Q: What is the target, and how does the starting design sit on it?

The target is a protein-glutamate methylesterase from Chloroflexota, possibly one domain of it: MANCSTIIIVGASTGGPQTVRSLMTRLPVLDACVLIVLHMPKYINASVRKSMSAVTPMKVELAADGMALENGLILIAPSETHMVLENNQRVRLVDGKKVNYVRPSIDITMKSVTRDGDVHVIGIVLTGMGSDGAKGISHIKDLGGATFAQDESTCVVYGMPKAAVETGKVDFILPPEEIADKVAEMIGNMRDSQADPGIQGNGSPSAVKLK

The starting design is a 71-residue minibinder: GFLTVEEAERLKEEFAREEGLSEYQKKILAIRFREFVDLKDPNHSGKVSKREFFELLKDFRDIKDYIDANQ

Folding the sequences together gives this model.
């Protein structure tokens, strides 16, 4: 039994805190849980939570072991541990070696998503050096999720998004504000499809006639 | 203690010189320093924690060769 409709996983590194803040500022309360993985030291992540809480209507927490995913919740991965999903329903904090020179790793979180429910998954790789997130984006795409990379012109460091794009598995390459708009649109469409099959009887585009 | 942001910036520049940082490494350090200041001095007091600032530099030293490999 899932407590959230969509899991959104956002990864960023250098330039990331401001970029993620800009992304979340543009979003309303979502029928989604947002997992944020930043390559930042421990003493920075508490400050990121505070800064983000000031600009989003969603609830922002540092992830703790065993926390359930919920719609309208943003979970920030704590430093010095990896964050994984258990059954697409809970976060677990697991010890392990650094991956791609980092802990938490974006790849570790993204690759922990499984194909075992009605939960939709969105992967987003933003500014940062290195290649963390590229394997995770490929995994999310292979599960049928939607995948995004920040476009080069808006990146502080065009490393991680470039590596993600090079997998061939990124659906949308966009500036952060356009990523936010597209994500909100996608989640709104998912809700409409689940809520009322009869909505299509009044001018629905589902019966498009080509002329 | 505390450092003023100006003192921290001077120490950052001294660190870059002492470590022999490349131009790319200096660019990344400058970005990470600004992120640090923005997050830790949100009320613009002009001061940052001395201990946390030196942890920033230590963390940077640990990853600097990775930075060059991924420019």
């Amino acid at each position: 039994m899932a407590n959230c409709s969509t899991i959104i996983i956002v990864g960023a590194s250098t330039g990331g805190p401001q970029t993620v803040r800009s992304l979340m500022t543009r979003l309303p309360v979502l029928d989604a849980c947002v997992l944020i993985v930043l390559h930042m030291p421990k003493y920075i992540n508490a400050s990121v939570r505070k800064s983000m809480s000031a600009v989003t209507p969603m609830k922002v927490e540092l992830a703790a072991d065993g926390m359930a995913l919920e719609n309208g919740l943003i979970l920030i991965a704590p430093s010095e541990t990896h964050m994984v999903l258990e059954n697409n329903q809970r976060v677990r904090l697991v010890d392990g070696k650094k991956v791609n020179y980092v802990r938490p790793s974006i790849d570790i979180t993204m690759k922990s998503v499984t194909r075992d429910g009605d939960v939709h998954v969105i992967g987003i790789v933003l500014t940062g050096m290195g290649s963390d997130g590229a394997k995770g984006i490929s995994h999310i795409k292979d599960l049928g999720g939607a995948t995004f990379a920040q476009d080069e012109s808006t990146c502080v460091v065009y490393g991680m998004p470039k590596a993600a794009v090079e997998t061939g598995k990124v659906d949308f390459i966009l500036p952060p504000e356009e990523i936010a708009d597209k994500v909100a649109e996608m989640i709104g469409n998912m809700r409409d499809s689940q809520a009322d099959p009869g909505i299509q009887g009044n001018g629905s585009p589902s019966a498009v006639k080509l002329k | 203690g505390f450092l003023t942001v100006e003192e921290a910036e001077r120490l950052k520049e001294e660190f870059a010189r002492e470590e022999g940082l490349s131009e790319y490494q200096k660019k990344i350090l400058a970005i990470r320093f600004r992120e640090f200041v923005d997050l830790k001095d949100p009320n613009h007091s002009g001061k940052v924690s001395k201990r946390e600032f030196f942890e920033l530099l230590k963390d940077f030293r640990d990853i600097k060769d990775y930075i060059d490999a991924n420019q």

A: All the structures and outcomes here are computed predictions, plausible but never confirmed by measurement. The binder uses its second and third helices. On helix 2, Ile28, Ile31, Arg32 and Glu35 meet the target around its Thr14 loop, while Phe36, Leu39 and Lys40 lie against the target helix bearing Tyr43, Ile44 and Ser47. On helix 3, Glu52, Glu55 and Leu56 gather around target Tyr43, and Tyr66, Ile67 and Asn70 reach target Tyr101, Met129 and Gly130.

Q: What does changing the binder's Glu35 to Asp do?

A: Computed binding goes up sharply. Like Glu, Asp hydrogen-bonds to the backbone of target Gly15 and rests against Pro17, and binder Asp38 now forms a salt bridge with target Arg21. The side chain is one carbon shorter, which may let helix 2 settle better. This mutant becomes the running best.

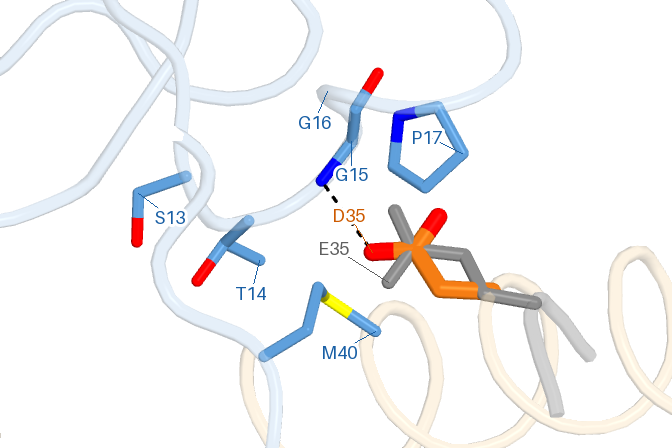
Glu35 to Asp near target Gly15 and Pro17, with the old side chain gray, the new one orange and target residues blue. In every panel, a dashed line is a polar contact in that particular model; the text counts only contacts that most of the models share.

Q: Building on that, what about Tyr66 to Phe with Ile67 to Ser?

A: Computed binding goes down a long way, so neither change is kept. On helix 3, Phe66 still touches target Tyr101 but loses Met129, and the small, polar Ser67 only grazes that methionine. Binder Ile28 and Ile63 pick up contact with it, apparently without making up for the lost nonpolar cover.

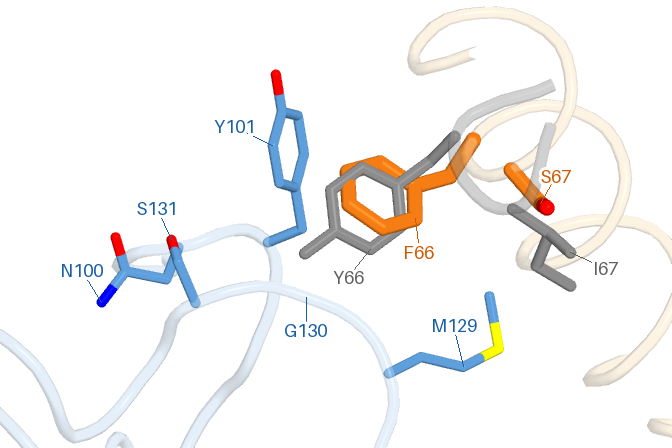
Tyr66 to Phe and Ile67 to Ser beside target Tyr101 and Met129.

Q: And Arg34 to Asn with Glu55 to Leu?

A: With this pair, computed binding goes up. Arg34 only brushes target Gln18, and Asn makes no lasting contact. Leu55 lies against target Tyr43 as Glu does, but a hydrocarbon side chain plausibly suits the ring better than a charged one. Neither change is tested alone, and both enter the running best.

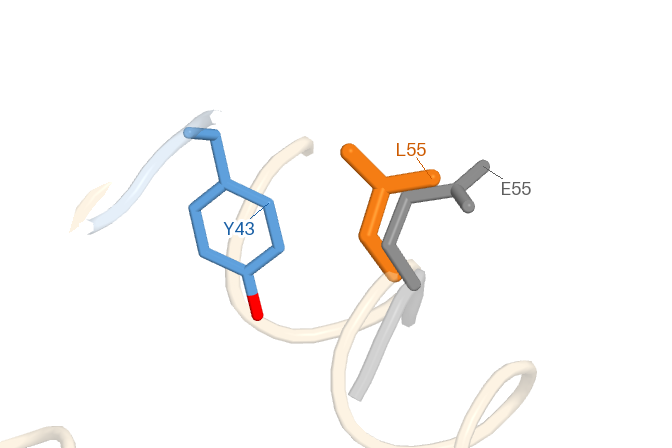
Glu55 to Leu beside target Tyr43.

Q: How does Tyr66 to Lys with Ile67 to Gln fare?

A: Computed binding goes down. Lys66 gives up the packing on target Tyr101 and Met129 and brings a positive charge near target Lys98, which probably repels it. Gln67 scarcely reaches Met129. Despite a new hydrogen bond from binder Asn70 to target Tyr101, the running best stands.

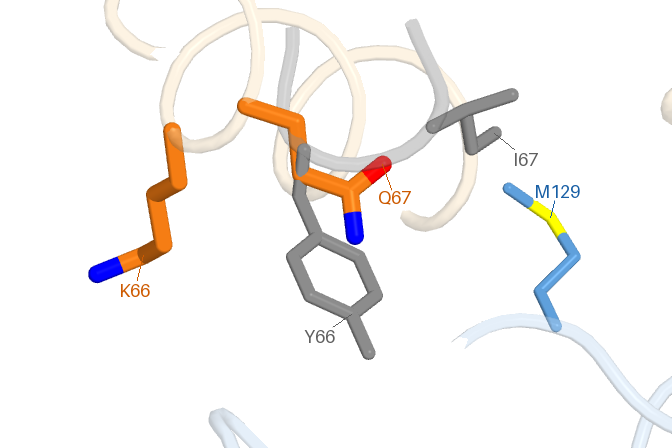
Tyr66 to Lys and Ile67 to Gln near target Met129, with the old binder overlaid on the new pose.

Q: What happens with Arg32 to Asn and Phe36 to Ile?

A: These helix 2 changes send computed binding down and are dropped. The shorter Asn32 loses arginine's hydrogen bond to target Thr14. Ile36 keeps target Tyr43 and Ile44 and adds Pro41, yet the backbone of binder Leu56 stops hydrogen-bonding to Tyr43. Either lost bond could contribute.

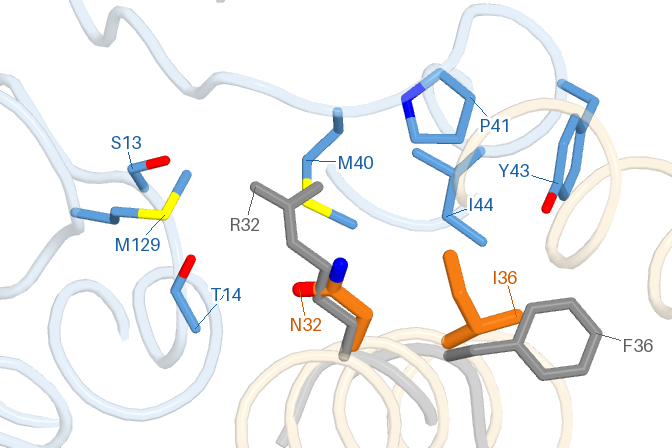
Phe36 to Ile and Arg32 to Asn among target Thr14, Pro41, Tyr43 and Ile44.

Q: What of Arg32 to Lys, Leu39 to Ser and Leu55 to Pro?

A: Computed binding goes down steeply, and the running best is unchanged. The mutant has no reliable placement on the target, so its contacts cannot be read. Ser would remove much of the bulk that Leu39 sets against target Pro17, Ser47 and Val48, and Pro could distort helix 3. Lys32 may also miss target Thr14.

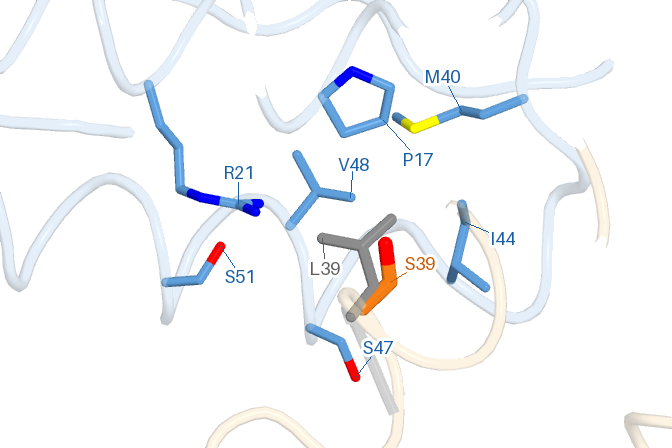
Leu39 to Ser amid target Pro17, Ser47 and Val48.

Q: And Leu39 to Arg with Ile67 to Val?

A: There is a large drop in computed binding, again with no trustworthy pose, and both changes are discarded. Arg39 would push a long, positive side chain into a largely nonpolar spot near target Arg21. That seems a likelier problem than trimming Ile67 beside target Met129, though this mutant cannot separate them.

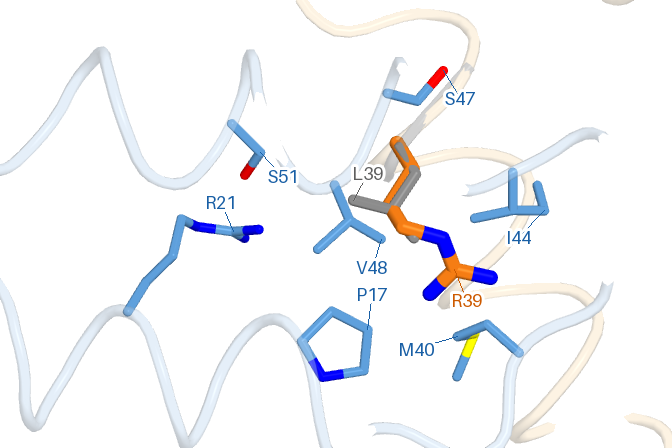
Leu39 to Arg near target Pro17, Arg21 and Val48, with the mutant overlaid on the earlier pose.

Q: What comes of Ile31 to Leu, Asp35 to Glu and Leu39 to Phe?

A: Computed binding goes down heavily, so none is retained. Leu31 keeps target Thr14 and Val156. Phe39 adds target Gln18, Arg21 and Ser51 to leucine's contacts, but touching more need not mean fitting better. Glu35 keeps the hydrogen bond to target Gly15 while losing the packing against it. It also reverses the earlier helpful change, which may explain much of the fall.

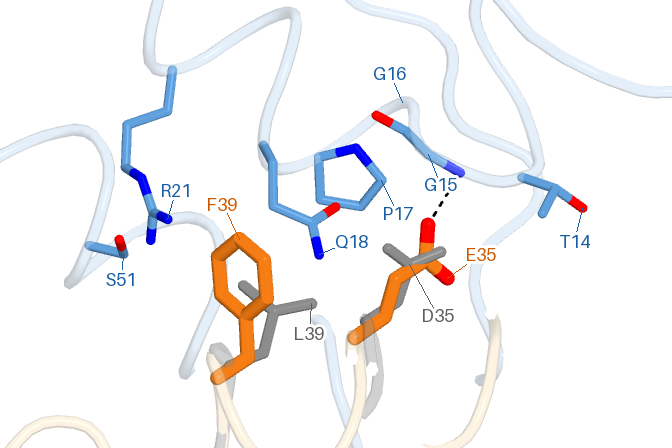
Leu39 to Phe and Asp35 to Glu near target Gly15, Pro17, Gln18 and Arg21.

Q: How about Arg32 to Tyr with Leu55 to Met?

A: Down goes computed binding, leaving the running best in place. Tyr32 leans on target Thr14 without arginine's hydrogen bond, and Met55 stays on target Tyr43. Binder Ile28 loses target Val157, while binder Asn70 gains Met129. The missing bond or methionine's greater flexibility might be the cost.

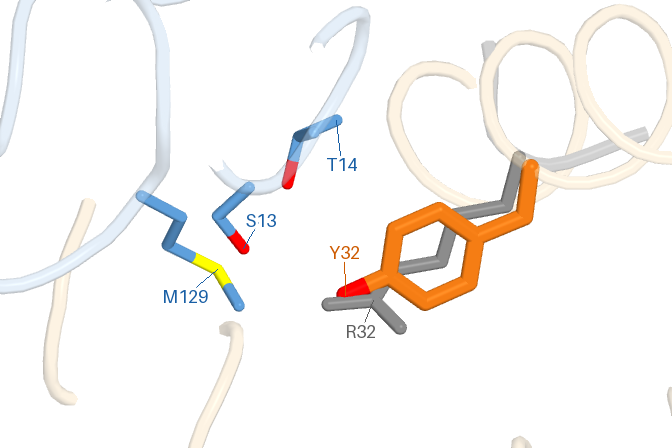
Arg32 to Tyr beside target Ser13, Thr14 and Met129.

Q: What do Ile31 to Leu and Asp35 to Asn do together?

A: They take computed binding far down and are set aside. No dependable pose emerges. Asn is about the size of Asp but neutral, and a negative charge may matter beside target Gly15, where backbone NH groups at the start of a helix can welcome one. Leu31, replacing the Ile against target Thr14 and Val156, could share the blame.

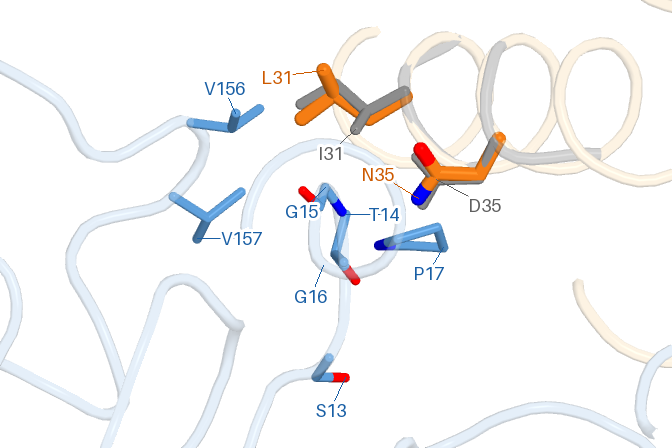
Asp35 to Asn and Ile31 to Leu near target Thr14, Gly15 and Val156, with the mutant overlaid on the earlier pose.

Q: And Asp38 to Lys with Leu55 to Asp?

A: Computed binding goes down by a wide margin. Lys38 has no steady partner, losing both the packing on target Gln18 and the salt bridge with Arg21, whose charge it now shares. Asp55 still touches target Tyr43 but offers the ring little nonpolar surface, and binder Glu52 loses its backbone hydrogen bond there. Neither change survives.

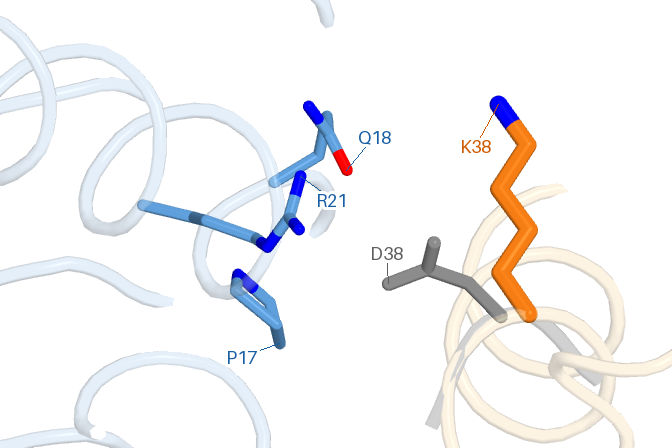
Asp38 to Lys beside target Gln18 and Arg21.

Q: What is predicted for Asp38 to Pro, Lys40 to Arg and Glu52 to Ser?

A: Computed binding goes down greatly, so the running best holds. Pro38 forfeits the salt bridge with target Arg21 and may bend helix 2. Arg40 stays on target Ile44 but loses the hydrogen bond to Ser47, while Ser52 preserves the contacts with Tyr43. Binder Arg32 and Phe36 let go of target Thr14 and Tyr43 respectively, suggesting that the helix shifts.

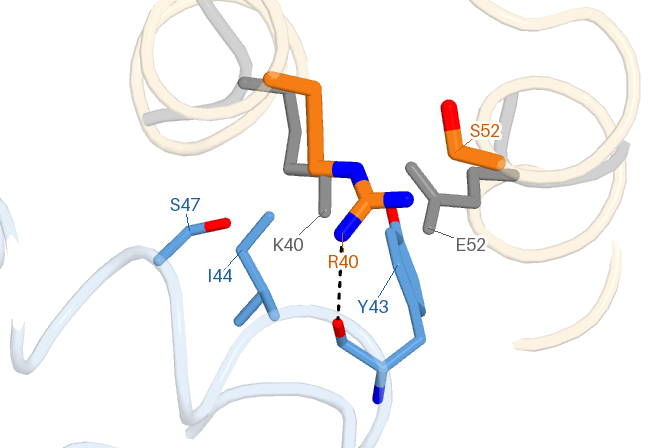
Lys40 to Arg and Glu52 to Ser near target Tyr43, Ile44 and Ser47.

Q: What does Ile67 to Val do alone?

A: Computed binding stays about level, and the running best keeps Ile. Val still lies against target Met129, so a slightly smaller nonpolar side chain seems sufficient. This points to Arg39 as the trouble in the earlier mutant containing Val67.

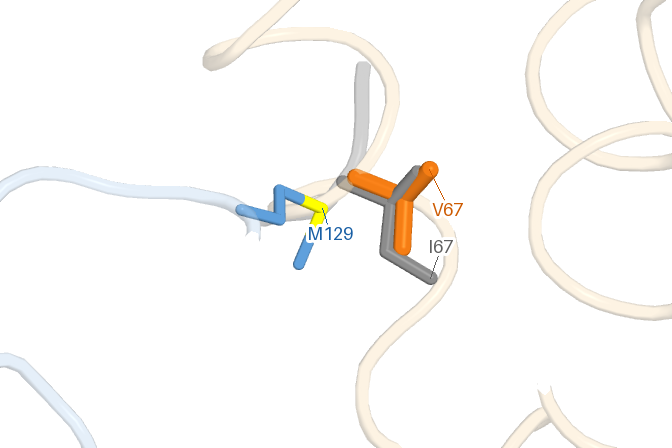
Ile67 to Val beside target Met129.

Q: What about Ile31 to Glu, Phe36 to Leu and Asp38 to Glu?

A: This mutant's computed binding goes down, and it is passed over. Glu31 keeps target Thr14 and Val156, but places a charge against nonpolar surface. Leu36 hardly reaches target Tyr43 and Ile44. Glu38 retains the salt bridge with target Arg21 without packing on Gln18, and binder Leu56 loses its hydrogen bond to Tyr43. Several small losses may add up.

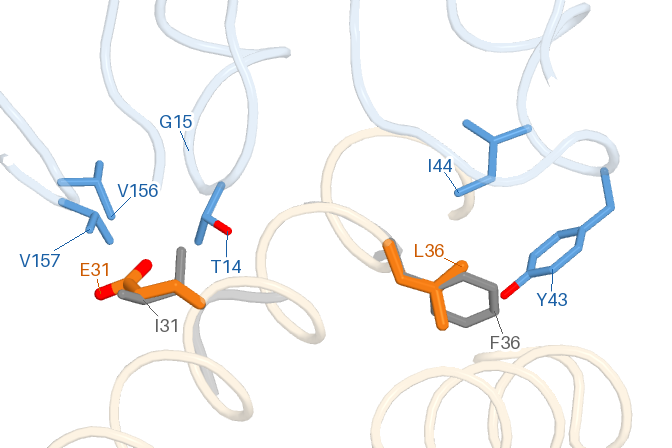
Ile31 to Glu and Phe36 to Leu near target Thr14, Val156, Tyr43 and Ile44.

Q: And Ile28 to Leu, Asp35 to Tyr and Leu39 to Trp?

A: Computed binding goes down severely, with no credible pose, and nothing carries forward. Asp35 and Leu39 both sit against target Pro17, so large rings at these positions probably crowd it. The effect of replacing Ile28, which touches target Val157, cannot be read.

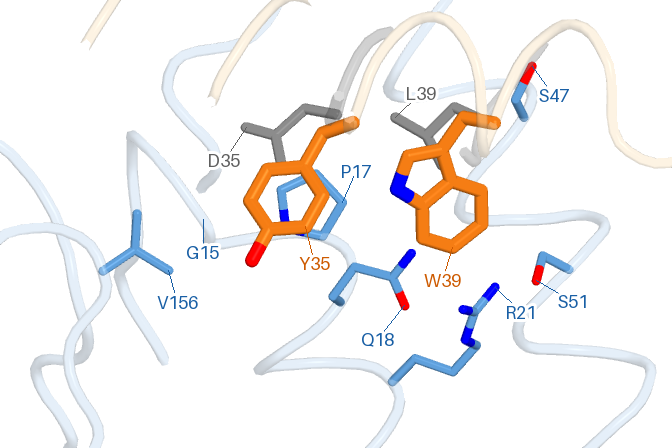
Asp35 to Tyr and Leu39 to Trp around target Gly15, Pro17 and Ser47.

Q: What does Asp35 to Tyr do by itself?

A: It sends computed binding sharply down, so Asp stays. Tyr rests on target Pro17 and Gln18 but loses the hydrogen bond to Gly15. Binder Ile31 and Arg32 also lose their hold on target Thr14, as though the ring displaces the helix from that loop.

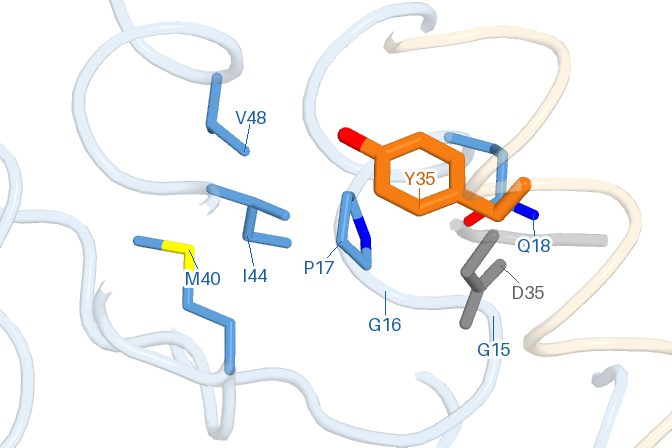
Asp35 to Tyr near target Gly15, Pro17 and Gln18.

Q: How does Ile31 to Leu with Phe36 to Ile turn out?

A: Computed binding goes down, and both are left behind. Leu31 keeps target Thr14 and Val156, while Ile36 holds Ile44 but loses Tyr43. Binder Leu56 loses its hydrogen bond to that tyrosine, as with every replacement of Phe36, hinting that the phenyl ring helps organize this patch.

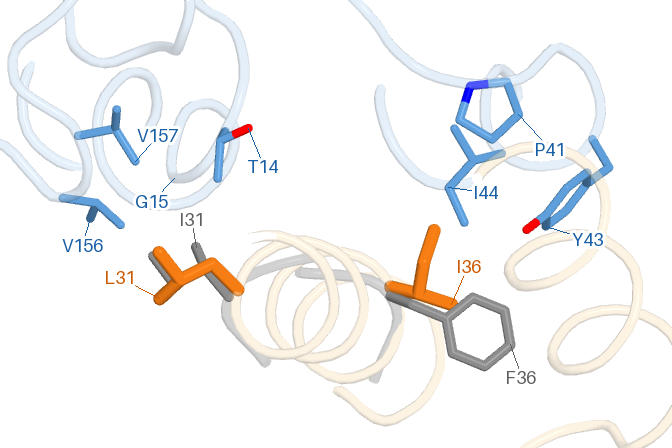
Ile31 to Leu and Phe36 to Ile near target Thr14, Val156, Tyr43 and Ile44.

Q: What about Tyr24 to Trp, Tyr66 to Asp and Asn70 to Met?

A: Computed binding goes up, giving a new running best. On helix 2, Trp24 packs against target Met129, which Tyr only skims. On helix 3, Met70 covers target Tyr101, Met129 and Gly130, where Asn makes little contact. Asp66 keeps Tyr101 but loses Met129, and its charge may suit nearby target Lys98. The added nonpolar cover is a plausible cause, though no change is isolated. Binder Arg32 loses its hydrogen bond to target Thr14, so that bond appears dispensable.

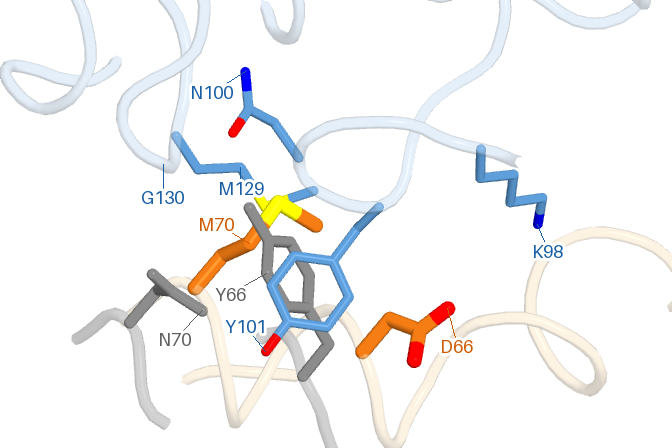
Asn70 to Met and Tyr66 to Asp near target Lys98, Tyr101, Met129 and Gly130.

Q: Which design is best overall?

A: That mutant, which combines Tyr24 to Trp, Arg34 to Asn, Glu35 to Asp, Glu55 to Leu, Tyr66 to Asp and Asn70 to Met. Its computed binding is far above the start's, and its interface is confidently predicted.

Its sequence is: GFLTVEEAERLKEEFAREEGLSEWQKKILAIRFNDFVDLKDPNHSGKVSKREFFLLLKDFRDIKDDIDAMQ

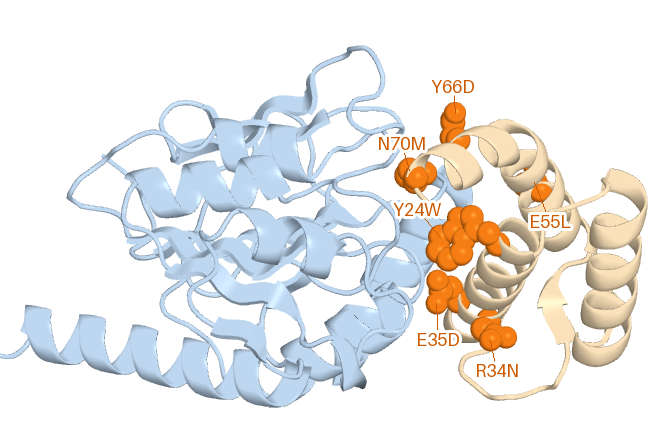
The whole final complex, with the target pale blue, the binder pale orange and side chains that differ from the start as orange spheres.

Q: What does this target want from a binder?

A: Most clearly, the predictions favor a short acid at binder position 35, against target Gly15 and Pro17. Other preferences rest mostly on combined changes. They favor Asp38 facing target Arg21, a medium nonpolar Leu39 against Pro17 and Val48, Ile31 on Thr14 and Val156, and Lys40 bonding to Ser47. Target Tyr43 seems best served by binder Phe36 and Leu55, with backbone hydrogen bonds from positions 52 and 56. Around target Met129 and Tyr101, they favor nonpolar cover from binder Trp24, Met70 and Ile or Val at 67.

The predictions argue against longer, bulkier or neutral residues at binder position 35, and against small, charged or aromatic ones at 39. They also discourage positive charges at 38 and 66, polar residues at 67, and proline in the contacting helices.